# Editing a minibinder against a flagellar brake protein

The target was a flagellar brake protein from Noviherbaspirillum sp. Root189, possibly just one domain of it.

Target sequence: MRLQVGTRLQVLTVLDIKPVQTFSTLIGYVKNDYLILKTPFGDKGSVTFREGGKLSIRVFSGVSVCTFDVTIQRIFGAPLHYIHVSFPDTILASNLRTAMRVQMNLPATVSTSGSNALSDTPAILRNLSVSGALIESVTELGNEGTTLSISFDTQGMVEVDGLDTAITAQAIIRNSSMRQEDESGDSSRFYCGVEFLDLDPTHQLIFHTLTYQAVIEDRQKIV

Starting design: DFFDDDDDDADPNYILMKYKPKTKIMYAKFGFLGMIFKYDENGKAEYKNDDGEWETSTSPLFKLIKLLLKLDYPLAEMSYDDLFGN

The two are predicted to dock like this:
Amino acid sequence: MRLQVGTRLQVLTVLDIKPVQTFSTLIGYVKNDYLILKTPFGDKGSVTFREGGKLSIRVFSGVSVCTFDVTIQRIFGAPLHYIHVSFPDTILASNLRTAMRVQMNLPATVSTSGSNALSDTPAILRNLSVSGALIESVTELGNEGTTLSISFDTQGMVEVDGLDTAITAQAIIRNSSMRQEDESGDSSRFYCGVEFLDLDPTHQLIFHTLTYQAVIEDRQKIV
Amino acid sequence: DFFDDDDDDADPNYILMKYKPKTKIMYAKFGFLGMIFKYDENGKAEYKNDDGEWETSTSPLFKLIKLLLKLDYPLAEMSYDDLFGN
Repeated sequence: MRLQVGTRLQVLTVLDIKPVQTFSTLIGYVKNDYLILKTPFGDKGSVTFREGGKLSIRVFSGVSVCTFDVTIQRIFGAPLHYIHVSFPDTILASNLRTAMRVQMNLPATVSTSGSNALSDTPAILRNLSVSGALIESVTELGNEGTTLSISFDTQGMVEVDGLDTAITAQAIIRNSSMRQEDESGDSSRFYCGVEFLDLDPTHQLIFHTLTYQAVIEDRQKIV
Repeated sequence: DFFDDDDDDADPNYILMKYKPKTKIMYAKFGFLGMIFKYDENGKAEYKNDDGEWETSTSPLFKLIKLLLKLDYPLAEMSYDDLFGN
């Protein structure tokens, strides 16, 4: 997706004491020379800008939040209010994939601690992200706030020689629900949305890798 | 050098990517590791050691980091192309 005329921009001006968020619209650009923006405006009316002032521009690029810094080169007033700013040398991209979930049907085992603890209870990992997972079981796993130990193996999902793919992670139940499969008898299924606690950095790397692979495969299919 | 306080570390799970189109080098910061990497168009991956020097590793952990950087590189390049295009 190319940056188009009319794209809405968030513009953070770096004023001395208080950062001020303003909004603008892209009018155009000449690559490696300059961008042309409508003069940014804030929620409370007038915001002053000066030539040589610095702006931080934030825009969404599909899967990333992109931020870049520019310097105001020229300010134009009546009858049309717009500015020329420098063309950025670099773009800081931050990945929005922390909320993305990879769908899967991965066997897992769940344990809890305490007086009525579960031990090695079968479950299925239905989706996974870097921050949490959806777990399905025929056994009720607990209420919101229950801490789980979840064990599973990502073997075959990440191709790195010598990597230990067996994972045990701590997580906390953030929501739960039950789905009655009344095809006959006692076919209740329990679903728990969990958030990982203090995830091991190696496991974080694996989860990031799974998420990135899914996004790349998705973008390649869109061609 | 490429990551200042404003690129910042509010979420320890973050991965930040700075792509330099003129050199075709991506710099990445993995917040949960506290480490900075660079990755070039030829697939060379390096981390910044405690002395501020770039070096590589053959450990399985670094091989996983290389895989992540390899996956990140086209996304960082695409983010630039999505904004500005050729």

The 86-residue binder laid a helix along the target's helical face at L205, T209, Y212 and I216, and ended that helix with L83 and F84 against the target's strands and loops. Binder M17 paired its backbone with target A93, while a loop set binder F32 beside target L205 and H208.

All structures and outcomes here come from computation, with predicted interface scores standing in for measured affinities. Every edit was to the binder, and each candidate was compared with the parent sequence, the best design up to that point.

## 1. L71V and D72L

L71V and D72L together gave a large predicted gain. In the binder's helix, V71 still touched target Y212 and Q213 but no longer reached I216. L72 gave up aspartate's salt bridge to target R97 and hydrogen bond to Y212, keeping only the packing against Y212. A nonpolar neighbor may suit that ring better than a charge that is costly to bury, though neither edit was tested alone. Both entered the parent sequence.

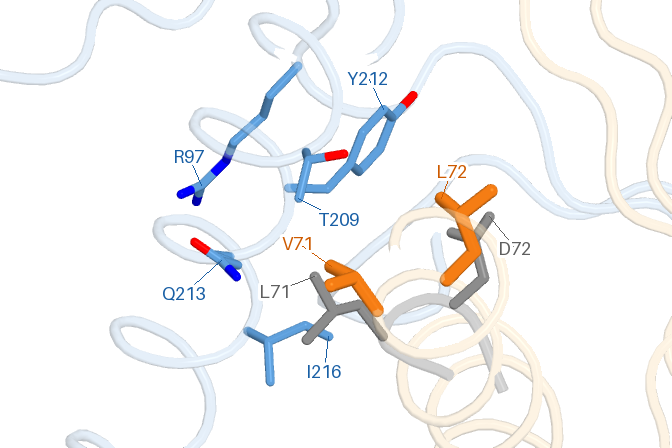
L71V and D72L near target R97, Y212 and Q213, with old side chains gray, new ones orange and target residues blue. The close-ups each come from a single predicted structure, whose polar contacts are dashed; the text counts only contacts that most of the models share.

## 2. L75F and S79E

With L75F and S79E, predicted binding was about the same. The larger F75 extended leucine's contacts with target Y212 and I216 to V63, S64 and V215. E79 kept serine's hydrogen bond to target S64 and also reached S61 and C66. Despite the broader contact, the parent stayed.

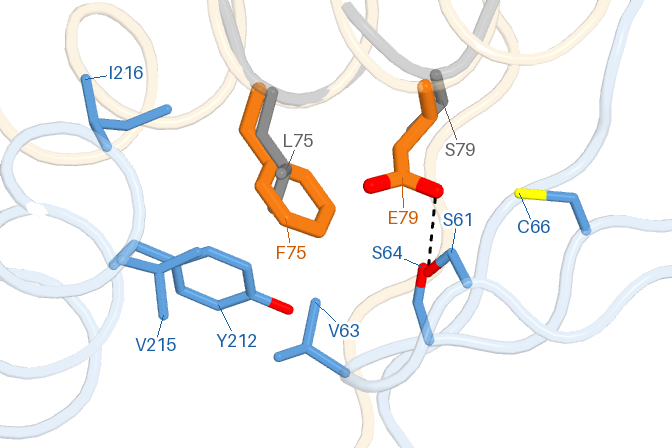
L75F and S79E among target S61, V63, S64 and Y212.

## 3. F32V, A76M and S79E

Combining F32V, A76M and S79E left the score essentially level. V32 lost target H208 but touched P201 and remained on Q204 and L205. In the helix, M76 reached target I91 and A93, and E79 made a salt bridge with R219. A loss and a gain may have cancelled; nothing was kept.

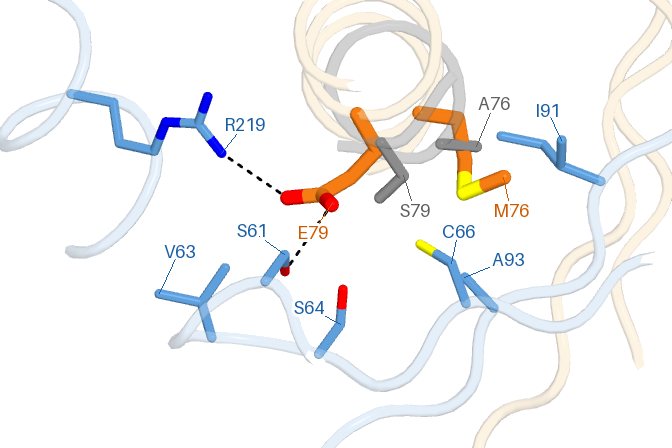
S79E and A76M near target S61, I91, A93 and R219.

## 4. N13R, L67V and S79E

The candidate carrying N13R, L67V and S79E roughly tied the parent and was set aside. R13 preserved a hydrogen bond to target H208 through its backbone, which needs no particular side chain. The shorter V67 only grazed target T209, while E79 again paired with R219.

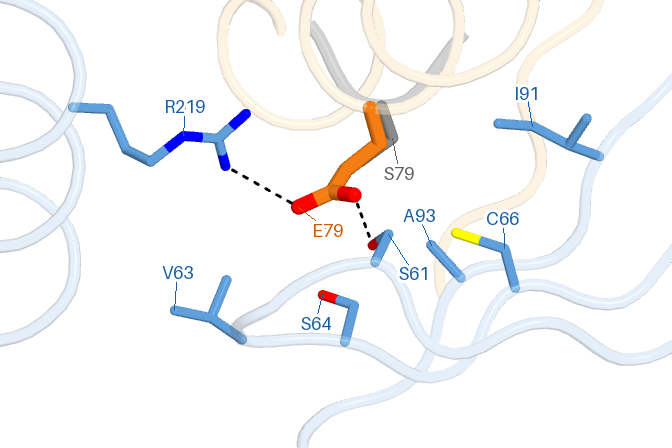
S79E beside target S61, S64 and R219.

## 5. L75F and D82N

L75F with D82N brought no appreciable change in predicted affinity. F75 again spanned target V63 and Y212. At the helix's end, neutral N82 traded a salt bridge with target R219 for a hydrogen bond to the backbone of S61. Neither edit was retained.

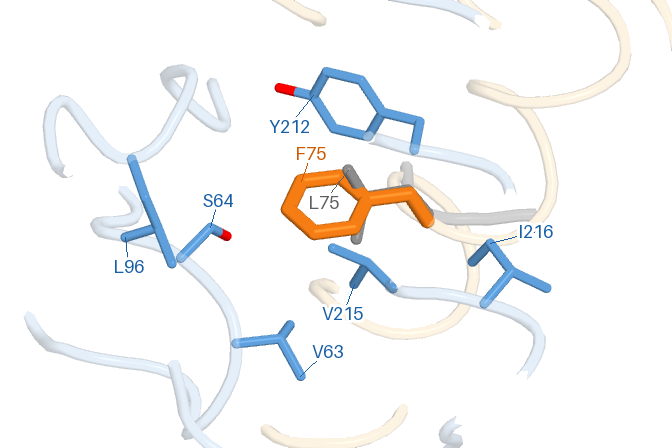
L75F between target V63, S64, Y212 and V215.

## 6. F3K and M17V

F3K and M17V made little difference to the score and were dropped. Near the binder's N-terminus, K3 replaced a glancing contact with target L92 by a salt bridge to D69. V17 lost its packing on target A93 but kept the backbone pairing, consistent with valine's liking for strands.

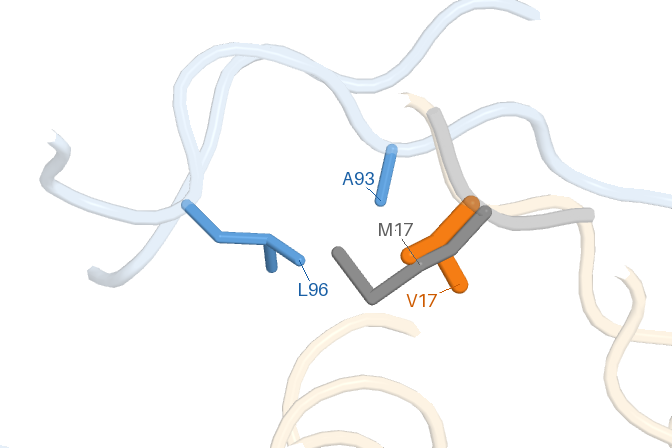
M17V next to target A93 and L96.

## 7. K18P, F32Q and L61M

Predicted binding was weaker with K18P, F32Q and L61M, so the parent stood. Q32 scarcely reached target Q204, whereas phenylalanine had covered Q204, L205 and H208. P18 lost target T90 and put a residue with no backbone NH into a strand. M61 settled against target T202. Either the lost ring or the proline could explain the decline.

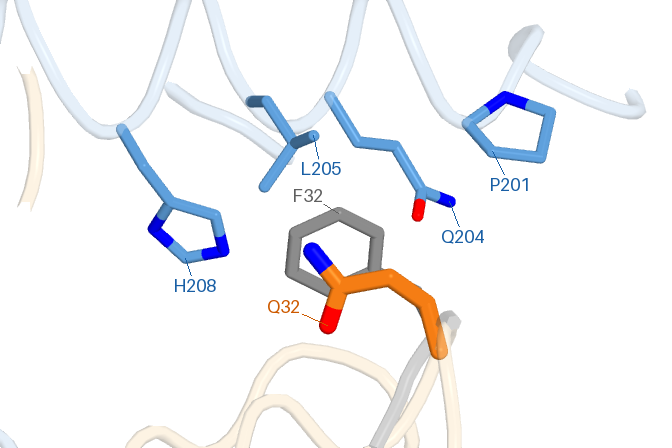
F32Q facing target Q204, L205 and H208.

## 8. P21A and P74K

P21A and P74K produced a predicted gain. Just past the binder's first strand, A21 formed a backbone hydrogen bond with target D89, which proline had only brushed, and neighboring K22 now packed there too. K74 touched target I216, as proline had. Removing the prolines may have extended the strand pairing and steadied the helix, but their contributions were not separated. This candidate became the parent.

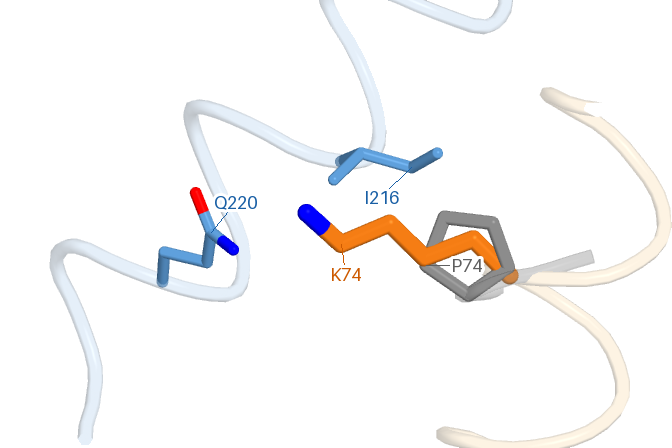
P74K near target I216 and Q220.

## 9. L61S and N86Q

After L61S and N86Q, predicted affinity held about steady. S61 lost leucine's faint contacts with target T202 and L205, and the terminal Q86 lost a hydrogen bond to target K31. Both positions appeared peripheral, and the parent was unchanged.

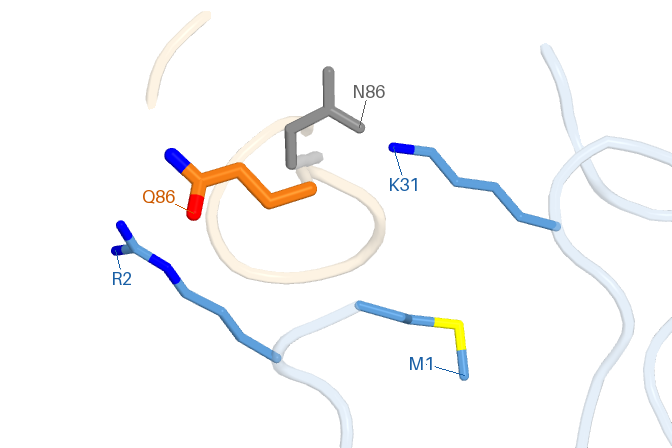
N86Q near target M1, R2 and K31.

## 10. D7A and Y19F

D7A plus Y19F scored much like the parent and went no further. A7 gave up a marginal contact with target L92. F19 kept the strand's backbone bond to target I91, suggesting that the tyrosine hydroxyl mattered little.

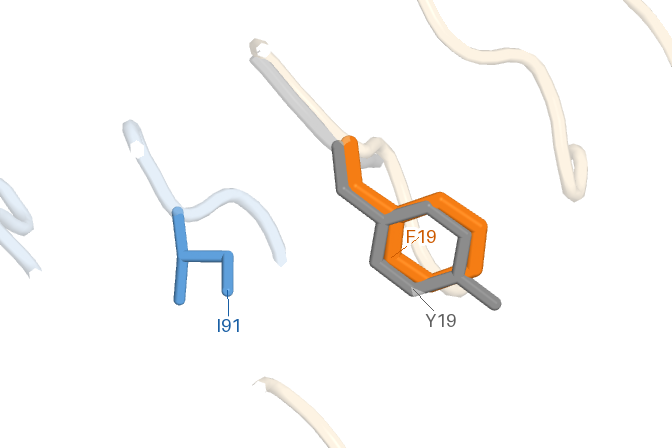
Y19F alongside target I91.

## 11. Y14Q, L75F and S79E

Y14Q, L75F and S79E made a candidate superior by the score, and all were carried forward. Loop residue Q14 lightly touched target S94 and N95, where tyrosine had made no lasting contact. F75 spread across target V63, S64, Y212, V215 and I216. E79, replacing a loosely engaged serine, hydrogen-bonded to target S61 and S64 and paired with R219.

L75F and S79E had made no difference in candidate 2. The gain might therefore reflect Y14Q, the parent's two replaced prolines, or the combination.

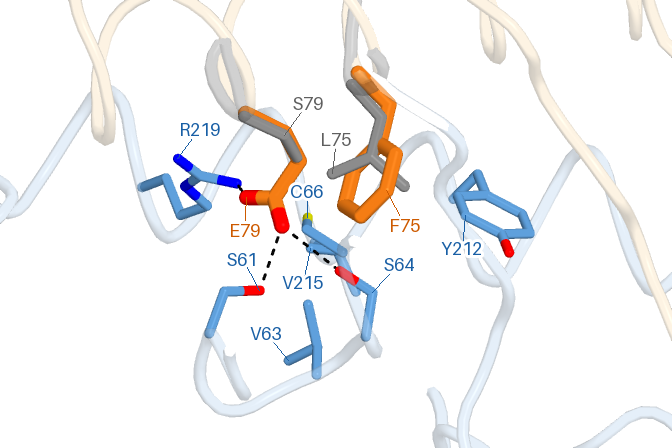
L75F and S79E among target S61, S64, Y212 and R219.

## 12. I15S and K63L

Predicted affinity decreased with I15S and K63L, and both were discarded. In the strand, S15 added hydrogen bonds to target N95 and Y212 but lost isoleucine's packing on H208. L63 touched target V160 just as lysine had. The new polar bonds may not have made up for lost nonpolar cover, although K63L could have contributed.

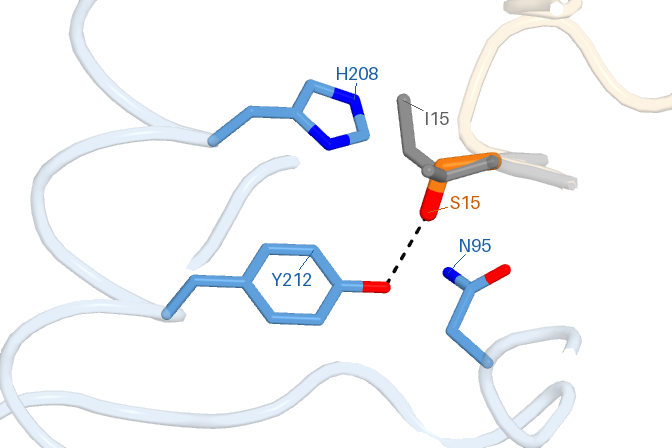
I15S near target N95, H208 and Y212.

## 13. F75H and E79Y

F75H and E79Y led to a predicted loss, leaving the parent in place. The smaller, more polar H75 hydrogen-bonded to target S64 but let go of V63 and V215. Y79 packed against target S61, S64, C66 and A93 without glutamate's hydrogen bonds or its salt bridge to R219. This site seemed to prefer a nonpolar ring at 75 paired with an acid at 79.

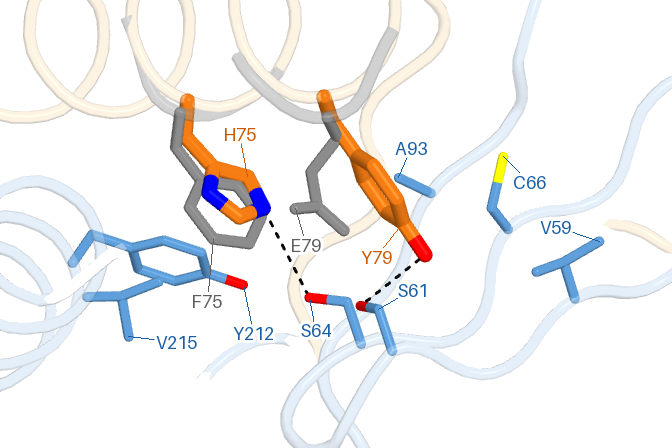
E79Y and F75H among target S61, S64, C66 and Y212.

## 14. I15D, K20Y and F32K

The candidate with I15D, K20Y and F32K was inferior by the score and was not kept. D15 gained a salt bridge to target R97 and hydrogen bonds to H208 and Y212, while Y20 stayed on T90. K32 lost all of phenylalanine's steady contacts with the target helix. Putting charges in place of hydrophobic side chains plausibly cost more than the new bonds returned.

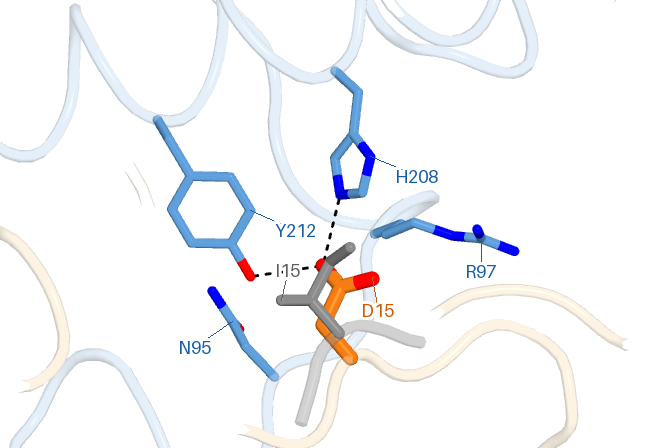
I15D near target N95, R97, H208 and Y212.

## 15. M17V and F32Q

M17V with F32Q weakened predicted binding, so neither was adopted. V17 kept its backbone pairing but stopped packing on target A93 and Y212. Q32 hydrogen-bonded to target Q204 yet lost L205 and H208. Because M17V had been tolerated in candidate 6, albeit in an earlier parent, F32Q was the likelier cause.

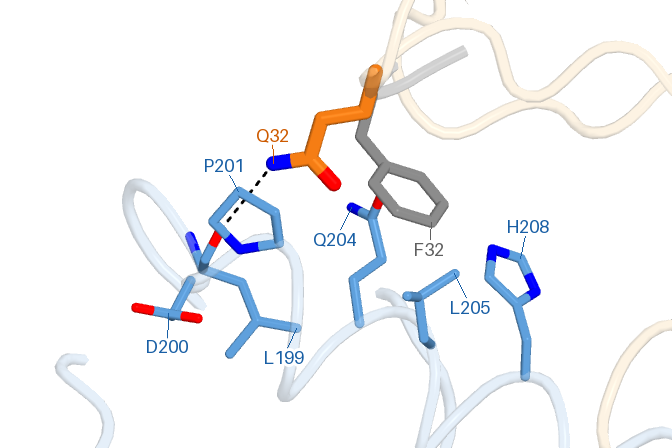
F32Q beside target P201, Q204, L205 and H208.

## 16. K18G and K22R

K18G and K22R left predicted binding roughly where it was, and the parent remained. G18 gave up packing on target T90, apparently a dispensable contact. R22 preserved both the positive charge and the salt bridge to target D89.

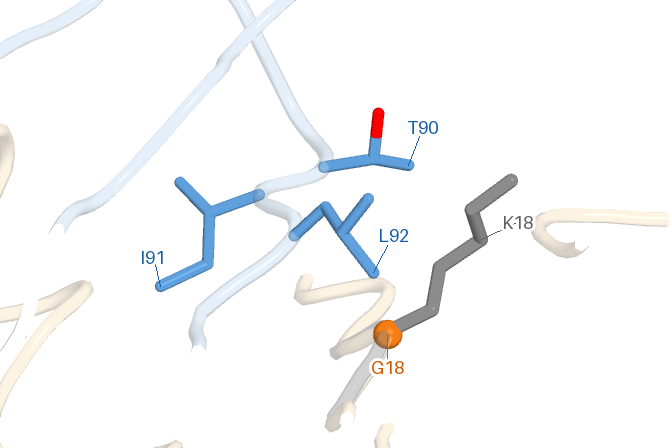
K18G along target T90, I91 and L92.

## 17. Y19F and D82M

No clear gain or loss followed Y19F and D82M, and neither was kept. F19 again held its backbone bond to target I91. M82 exchanged salt bridges with target R2 and R219 for packing on R219, suggesting that a charge here was optional.

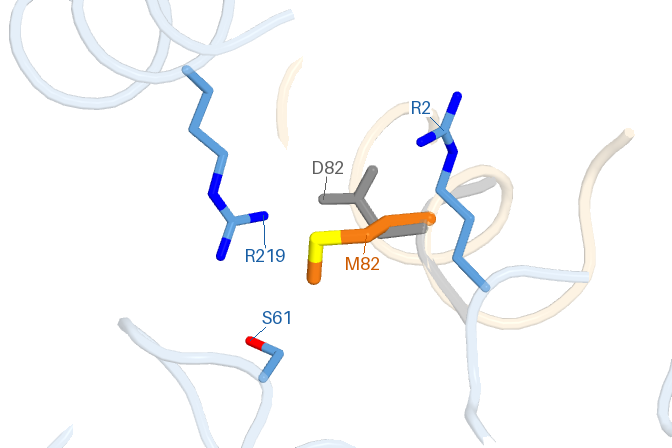
D82M near target R2, S61 and R219.

## 18. K20L and L64M

K20L and L64M came out about even with the parent, which was retained. L20 rested on target T90, as lysine had. In the helix, M64 kept target V160, L163, L205 and I206, lost T202 and reached V158 and T209. This largely nonpolar patch seemed to accept either hydrophobic side chain.

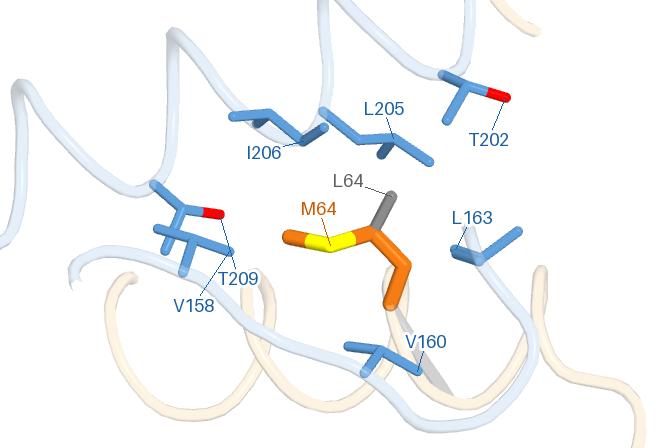
L64M among target V158, V160, L163, L205 and I206.

## What this target wants

The best design was candidate 11, carrying Y14Q, P21A, L71V, D72L, P74K, L75F and S79E. It was far superior to the start by the score, and its interface was predicted with confidence.

Final design: DFFDDDDDDADPNQILMKYKAKTKIMYAKFGFLGMIFKYDENGKAEYKNDDGEWETSTSPLFKLIKLLLKVLYKFAEMEYDDLFGN

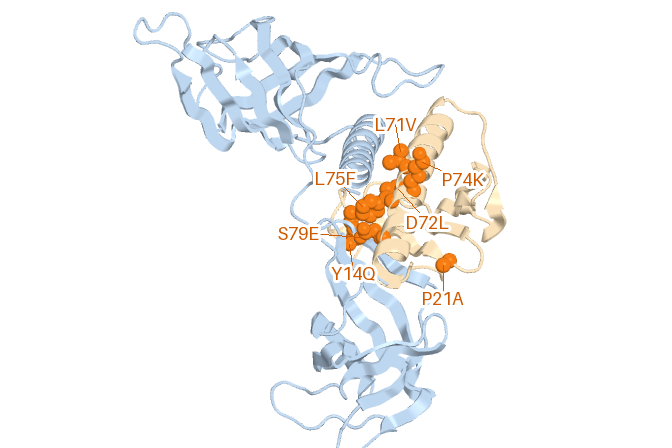
The final complex, with the target pale blue, the binder pale orange and side chains that differ from the start as orange spheres.

The predictions favored a nonpolar binder face along the target helix: leucine or methionine at 64, L68 over target L205 and T209, and V71 and L72 against target Y212. Farther along, they favored F75 reaching target V63 and V215, with acidic E79 meeting S61, S64 and R219, although that pair was part of a gain only alongside other changes. Binder F84 rested against target F68, F87 and I91, but was never varied.

The binder's strand and adjoining loop held target D89, I91, A93 and N95 through the backbone, and the predictions favored the design without prolines at 21 and 74. They also favored hydrophobic side chains at binder positions 15 and 32, near target H208 and L205. Every candidate with a polar or charged replacement at either position was a predicted loss, even when it added hydrogen bonds. Such replacements look best avoided, with the caveat that no edit was tested alone.